# Substitutions in a minibinder against a PKD domain-containing protein

The target is a PKD domain-containing protein.

Target sequence: MTSPVTLRDLVGFRPTSGIDYMQPNGWMVVGLDTNFYAVTSVQEQQGQLLAHEASVRFTALRFHWSYGDGATRSTTAGGSPWAAQDAAEFDATSTSHIYRSPGTYSIDLTIDFSAEYRYAGGDWTAIAGSIPVQANRLVATAGDAKTVLVGSDCAVNPAGPGC

Starting binder sequence: MIIILSVELLDDSHVILKAPNGEEFKIKISSLMKTAGITNKEIQDAIKKALKDNSKGRKVIIYIRTKDEQ

The two are predicted to dock like this:
């Protein structure tokens, strides 16, 4: 007879998506890691839940990355900039990706949010399931790295690379 | 599309890459050579020497994506 609160009961409560980022910003090197990460926060909203005043709290639970080359990854943390995790730049991270071909790629992220509710004076109660929310799309270009010596090479060989 | 990066020597094992959008990244010289397919030690040493000499007022190594698609 007593039914638990469901996600469909959350009328007027919606999680705000996170914001994803990439390092380097807008460009990638074939064969090197690009660090993708998301910034989220715990969100608390006030409103009416089944005709009672309530608070609803959303927390990012899982992160589903689509890197645009057919690869995907799911993580329980959104990652962070290389410096924030004491990683060397271009190191692999839990959310990074290596592209194997030059091209322009679209990177998508879907974040699954868990929800909790409480009525005034009560404790937080988990709601079964999750709410998928799309984050911002990233568009970036991967290219092959080439080494080009410039300077006296152009003075000596004006037709040389980089000239 | 070609993206040209400025390269500055940081120390004996690292360089700073500067992107046109103003970003800067530190990378190991060995990682950079590996990505560019440069495995010959004599060539690596010549590039390291050029980076050290270039700090005396000459231009640094520029990465140019070879773009011959289509």

None of these binders has been made or assayed, and every structure and binding effect described is computed rather than measured.

(1) The first mutant combines N21I, in a binder loop, with E23L and F25H in strand 3. The starting design, which serves as the first baseline, has no reliable placement on the target, so the old residues have no assignable contacts. The predicted effect of these substitutions on binding is negative. The mutant also lacks a reliable placement, leaving no structural explanation, and the starting design is retained.

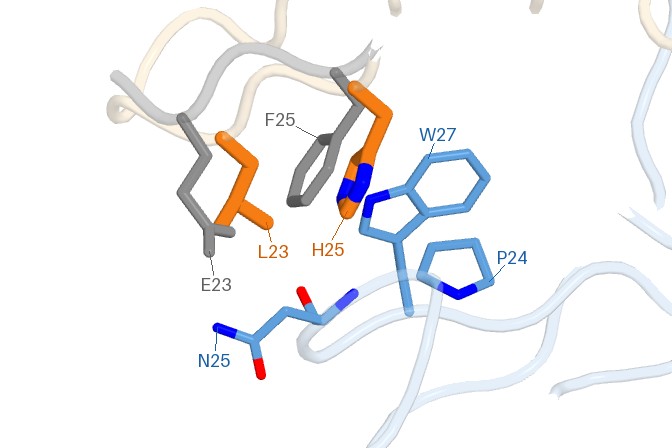
Binder substitutions F25H and E23L near target P24, N25 and W27, with the old binder laid onto the new pose, old side chains in gray, new ones in orange and target residues in blue. In every panel, a dashed line is a polar contact in that particular model; some don't hold up in repeat predictions, and the text doesn't count them.

(2) T35A in helix 1, A46R in helix 2 and I64V in strand 4 are also made on the starting design, again with no earlier contacts to compare. With these substitutions, the predicted affinity of the binder for the target rises. A defined complex appears, in which binder A35 rests against target L32 and binder V64 against target G143, while binder R46 finds no consistent partner. Smaller side chains at 35 and 64 may allow a closer approach, but the contributions cannot be separated. All three enter the baseline.

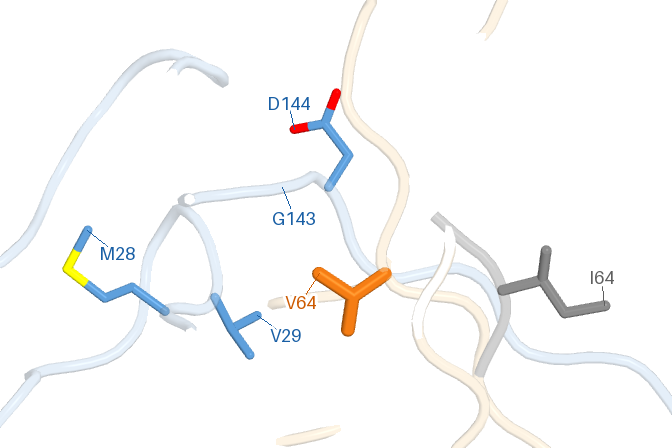
Binder I64V with target M28, V29, G143 and D144, the old binder superimposed on the new pose.

(3) A36S adds a hydroxyl to a helix 1 residue that lies against target A145. Introducing it gives a large improvement in predicted binding. Binder S36 sits against target K146 and hydrogen bonds to target T147. Binder I47 also reaches target L149, while binder I27 and I62 lose their packing on target L32 and A145, respectively. Serine probably suits this site because it offers the target threonine a polar partner with little added volume. S36 is carried forward.

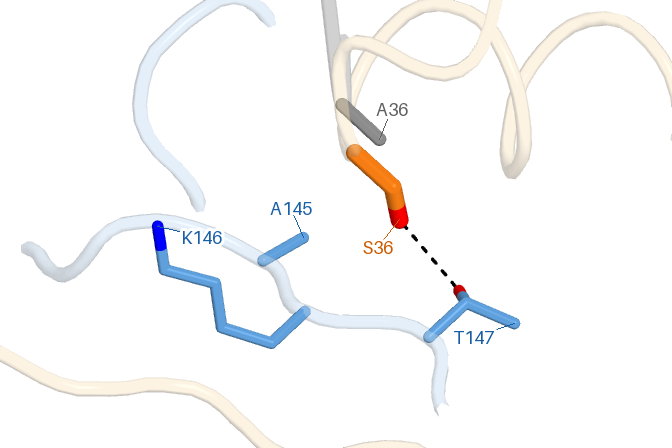
Binder A36S beside target A145, K146 and T147.

(4) E23W replaces a strand 3 glutamate that contacts target P24 and N25 and hydrogen bonds to target W27 and the N25 backbone. The mutant is predicted to be strongly affinity-lowering. The binder can no longer be placed with confidence. A bulky indole may fit poorly in this partly polar site, although without a dependable structure this is conjecture. The baseline keeps E23.

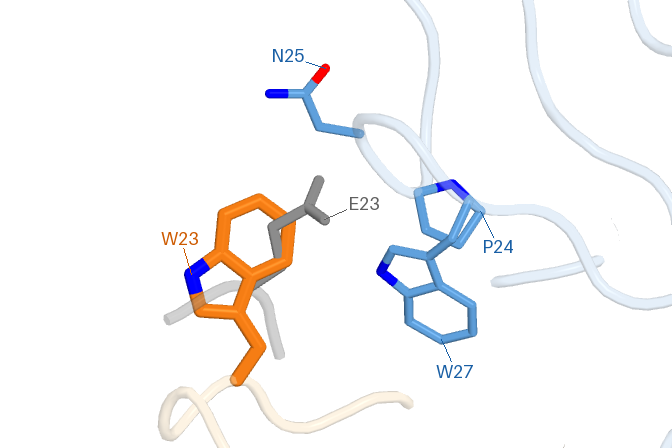
Binder E23W with target P24, N25 and W27.

(5) F25V shortens a strand 3 side chain whose ring lies among target P24, W27, W82, E89 and F90. In short, the prediction for F25V is worse binding. The valine still touches target P24, W27 and F90 but not W82 or E89. Binder I3 also leaves target W27, while binder I61 gains target P161. Valine is presumably too small to fill this aromatic patch, and F25 stays.

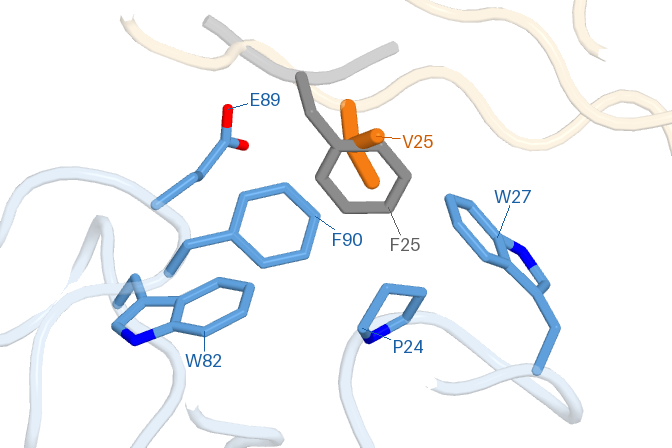
Binder F25V among target P24, W27, W82, E89 and F90.

(6) I3L, R46E and I61M are made together. In the baseline, binder I3 in strand 1 touches target W27, and binder R46 now lies on target L149 and hydrogen bonds to the target C163 backbone. Binder I61 in strand 4 pairs its backbone with target V148 and contacts target V150. Taken as a set, the substitutions are predicted to disfavor binding. Binder L3 and M61 preserve the old contacts, but E46 only grazes target L149. New bonds link binder K26, K28 and S36 to target E89, D91 and T147, respectively, while binder A19 and E23 lose contacts around target P24, N25 and W27. Losing the arginine's interactions is a plausible cost, though it is not isolated. None of the three is kept.

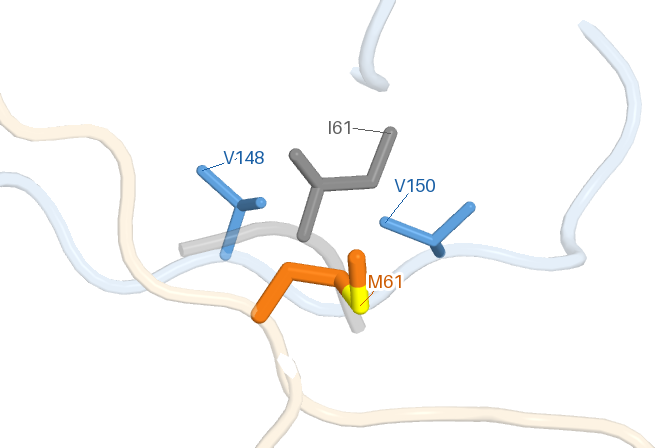
Binder I61M alongside target V148 and V150.

(7) R65K exchanges one basic residue for another in strand 4, where the binder backbone hydrogen bonds to that of target D144. The computed effect on binding is neutral. Lysine makes the same bond, which probably explains the tolerance, since a main-chain interaction does not require arginine's guanidinium group. The baseline retains R65.

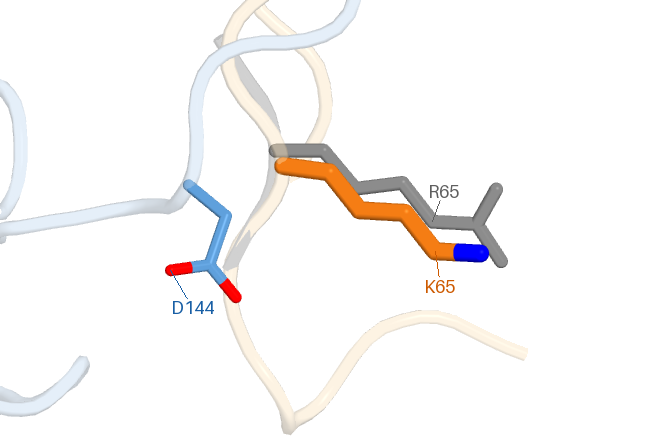
Binder R65K opposite target D144.

(8) This mutant carries L5Y in strand 1, E24K in strand 3 and A50Y in helix 2. Binder L5 rests on target W27, whereas binder E24 and A50 only brush target E89 and L149, respectively. With these substitutions, the modelled affinity falls sharply. No well-defined complex remains. Crowding by either tyrosine or the charge reversal could be responsible, and all three changes are discarded.

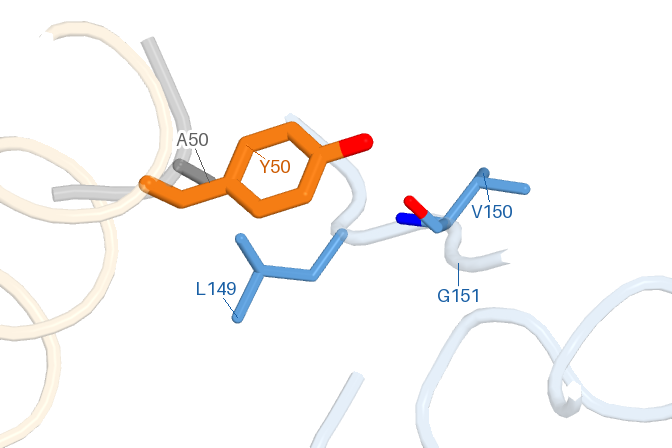
Binder A50Y near target L149, V150 and G151, with the mutant laid onto the earlier design's pose.

(9) I62F places an aromatic ring in strand 4, where isoleucine makes only marginal contact with target K146 and T147. Introducing it yields an improvement in predicted binding. Binder F62 settles against target A145, suggesting that the larger ring reaches a surface left open by the small alanine. Binder K26 gains backbone pairing with target E89, binder K28 a salt bridge to target D91, and binder S36 a bond to the target T147 backbone. Binder A19 leaves target W27, and binder E23 loses contacts with target P24 and N25. The same rearrangement accompanies the decline in mutant 6, so it does not guarantee a gain. F62 joins the baseline.

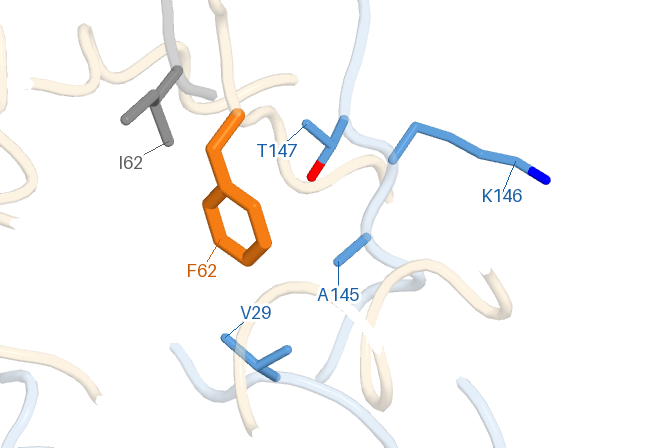
Binder I62F with target V29, A145, K146 and T147.

(10) F25M puts a flexible thioether in place of the ring that now contacts target P24, W27, E89 and F90. The mutant is computed to be affinity-lowering. Methionine keeps these partners except P24, and binder K26 loses a backbone hydrogen bond to target E89. Together with the valine result, this suggests that hydrophobicity is insufficient and that the broad, flat shape of phenylalanine matters. The baseline is unchanged.

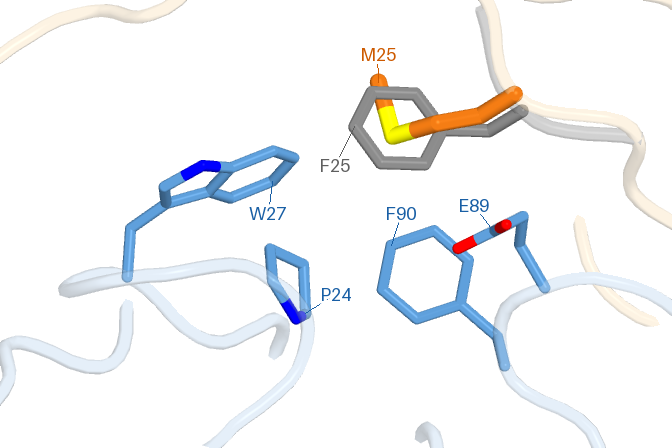
Binder F25M among target P24, W27, E89 and F90.

(11) I38F enlarges a residue in the loop after helix 1 that just reaches target T147. In brief, the expectation for I38F is weaker binding. The ring does lie against target T147, but binder V60 loses its contact with target L149. The extra bulk may disturb the neighbouring strand, so that a local gain is paid for elsewhere. I38 is retained.

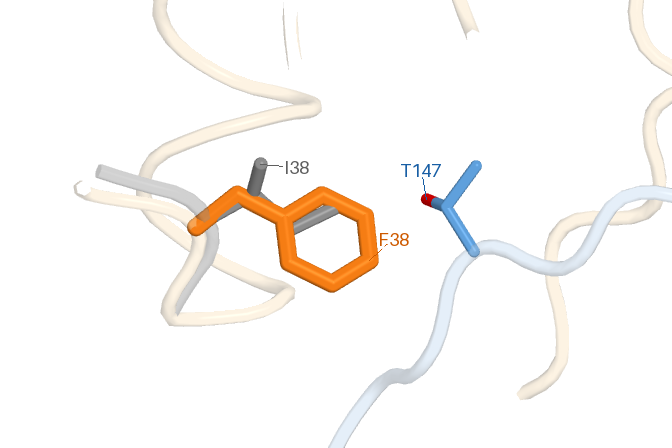
Binder I38F next to target T147.

(12) S31I and G57M are combined with the reversion F62I. Binder S31 in helix 1 skims target L32, binder G57 in the loop before strand 4 pairs its backbone with target S152, and binder F62 covers target A145. Taken together, the substitutions are predicted to disfavor binding strongly. Binder I31 still only skims target L32, binder M57 loses the backbone bond and lies loosely by target S152 and D153, and binder I62 shifts to target T147. The wider rearrangement seen in mutant 9 is reversed. Removing F62 probably contributes, and the loop may need glycine's conformational freedom. The baseline stands.

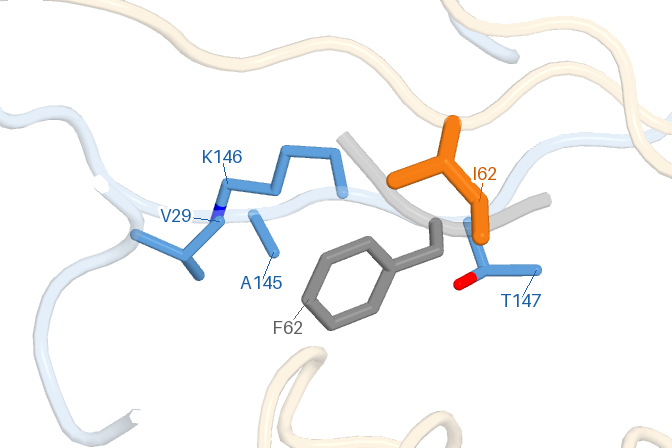
Binder F62I with target V29, A145, K146 and T147.

(13) I27R introduces a charge at a strand 3 position that rests against target F90. The predicted effect on binding is strongly negative. The mutant has no dependable docking arrangement. A likely reason is that a long, charged side chain is costly to bury where isoleucine gives the target ring a compact nonpolar partner. I27 stays.

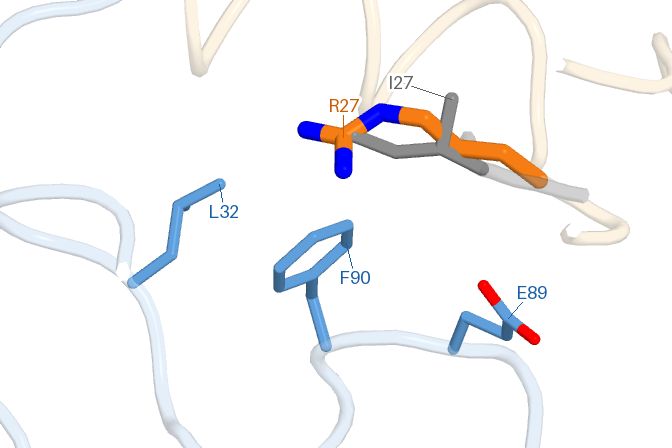
Binder I27R near target L32, E89 and F90.

(14) R58M removes a charge at the start of strand 4, where arginine lightly touches target L149, V150 and G151. With R58M, the predicted affinity stays about where it was. Methionine makes closer contact with target L149 and P161, a chemically reasonable match, and the contacts do not explain why this brings no benefit. The substitution is not adopted.

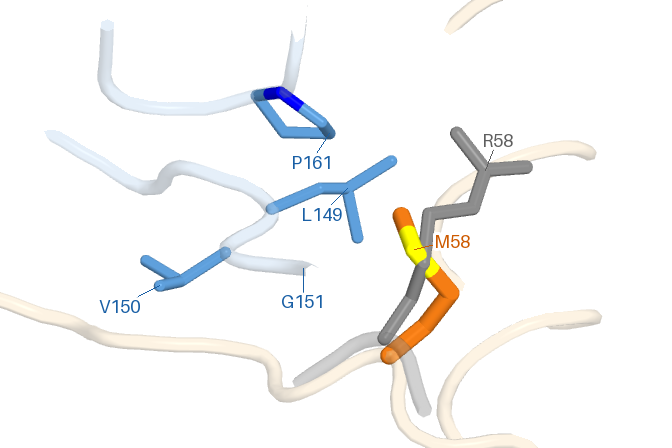
Binder R58M with target L149, V150, G151 and P161.

(15) K28N, I38T and Y63M are introduced together. Binder K28 in strand 3 forms the salt bridge with target D91, and binder I38 grazes target T147. Binder Y63 in strand 4 pairs its backbone with target K146 and lies across target K146 and V148. The combination produces a large decline in predicted binding. Binder N28 makes a hydrogen bond in place of the salt bridge, T38 has no stable partner, and M63 keeps only the backbone pairing. Binder F25 leaves target F90, and binder K26 and S36 each lose a hydrogen bond, although binder I27, L32 and F62 gain contacts with target E89, T147 and V29, respectively. Loss of the charge pair may loosen strand 3, but no single cause is isolated. The mutant is set aside.

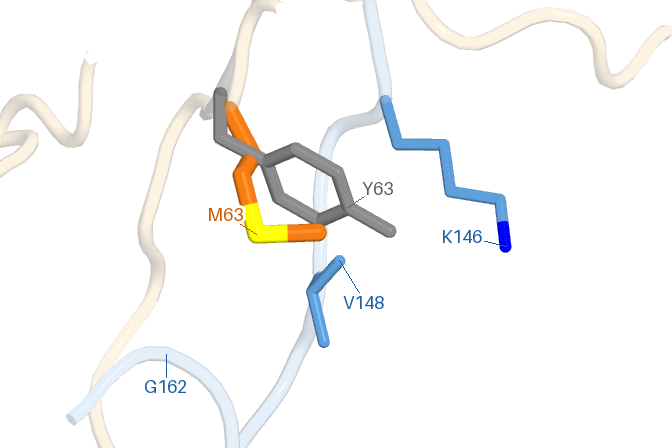
Binder Y63M with target K146, V148 and G162.

(16) This mutant combines S31N, Y63I and T66A. Binder S31 is in slight contact with target L32, binder Y63 has the contacts just described, and binder T66 in strand 4 rests on target T141 and G143. The mutant is predicted to be affinity-enhancing. Binder N31 lies against target L32 and hydrogen bonds to target D91, binder I63 keeps only its backbone pairing, and binder A66 is left in glancing contact. Binder F62 and V64 both reach target V29, while binder V60 leaves target L149. The asparagine's bond, which isoleucine could not offer in mutant 12, and the packing at target V29 are both plausible contributors. All three substitutions pass into the baseline.

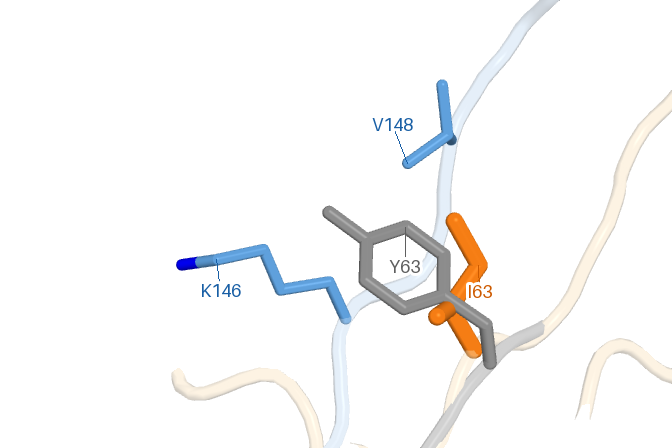
Binder Y63I alongside target K146 and V148.

(17) F25L, I38Y and I47S are made on this baseline. Binder F25 contacts target P24, W27, E89 and F90, while target T147 is touched lightly by binder I38 and more fully by binder I47 in helix 2. In short, the prediction is much worse binding. Binder L25 retains only target W27 and E89, and binder S47 loses hold of the target. Binder Y38 contacts target T147 and bonds to its backbone, but binder S36 loses its own bond to that backbone, and binder K26 and K34 lose bonds to target E89 and G31. Reduced nonpolar packing is a likely cause, and the result agrees with the single substitutions at 25 and 38. None is carried forward.

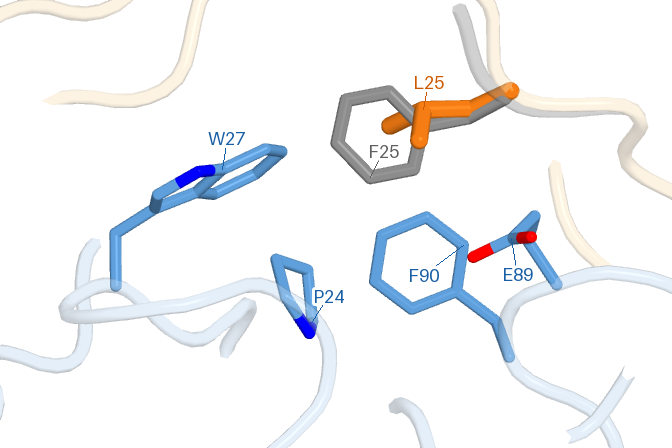
Binder F25L among target P24, W27, E89 and F90.

(18) K26R alters a strand 3 residue that hydrogen bonds to target E89 through its backbone. Taken on its own, K26R appears binding-neutral in the prediction. Arginine preserves the backbone bonds and adds a contact with target A88. As at position 65, the main chain seems to matter more than the choice of basic side chain, and K26 remains.

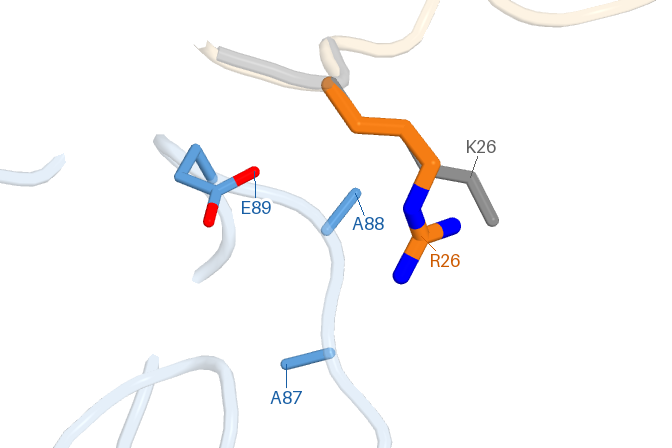
Binder K26R beside target A87, A88 and E89.

The best design overall is mutant 16, which carries S31N, T35A, A36S, A46R, I62F, Y63I, I64V and T66A. It is predicted to bind far better than the starting design, and its interface is modelled with confidence.

Final binder sequence: MIIILSVELLDDSHVILKAPNGEEFKIKISNLMKASGITNKEIQDRIKKALKDNSKGRKVIFIVRAKDEQ

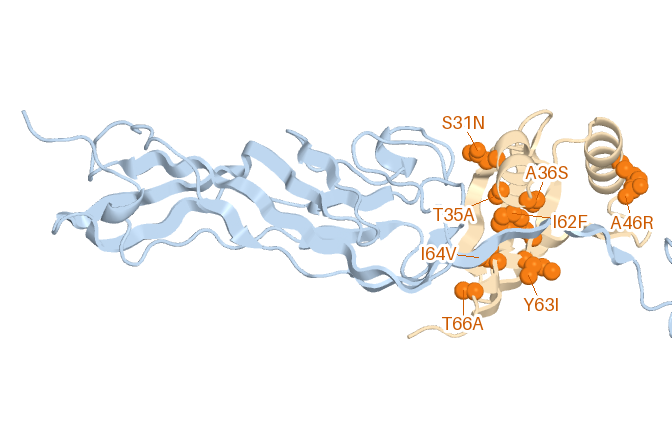
The whole final complex, with the target in pale blue, the binder in pale orange and side chains that differ from the start as orange spheres.

Against this target, the predictions favor a binder that extends the target's sheet, with the backbones of binder G57, K59, I61, I63 and R65 pairing with target S152, V150, V148, K146 and D144, respectively. Along that strand, they favor phenylalanine over isoleucine at binder position 62, facing target V29 and A145, and accommodate a compact valine at 64. In helix 1, the clearest preference is for a small hydroxyl side chain, S36, bonded to target T147. Binder N31 and A35 against target L32, and I47 against target T147, are also part of the favored interface, although their evidence comes only from combined substitutions.

On strand 3, the predictions favor a phenyl ring at binder position 25 among target P24, W27, E89 and F90, a nonpolar residue at 27 against target F90, and probably a positive charge at 28 opposite target D91. They disfavor smaller or more flexible replacements for binder F25, arginine at 27, tryptophan at 23 and aromatic bulk at 38. Exchanging lysine and arginine at 26 or 65, or placing methionine at 58, makes little predicted difference, so an added contact is not in itself a reason to expect tighter binding.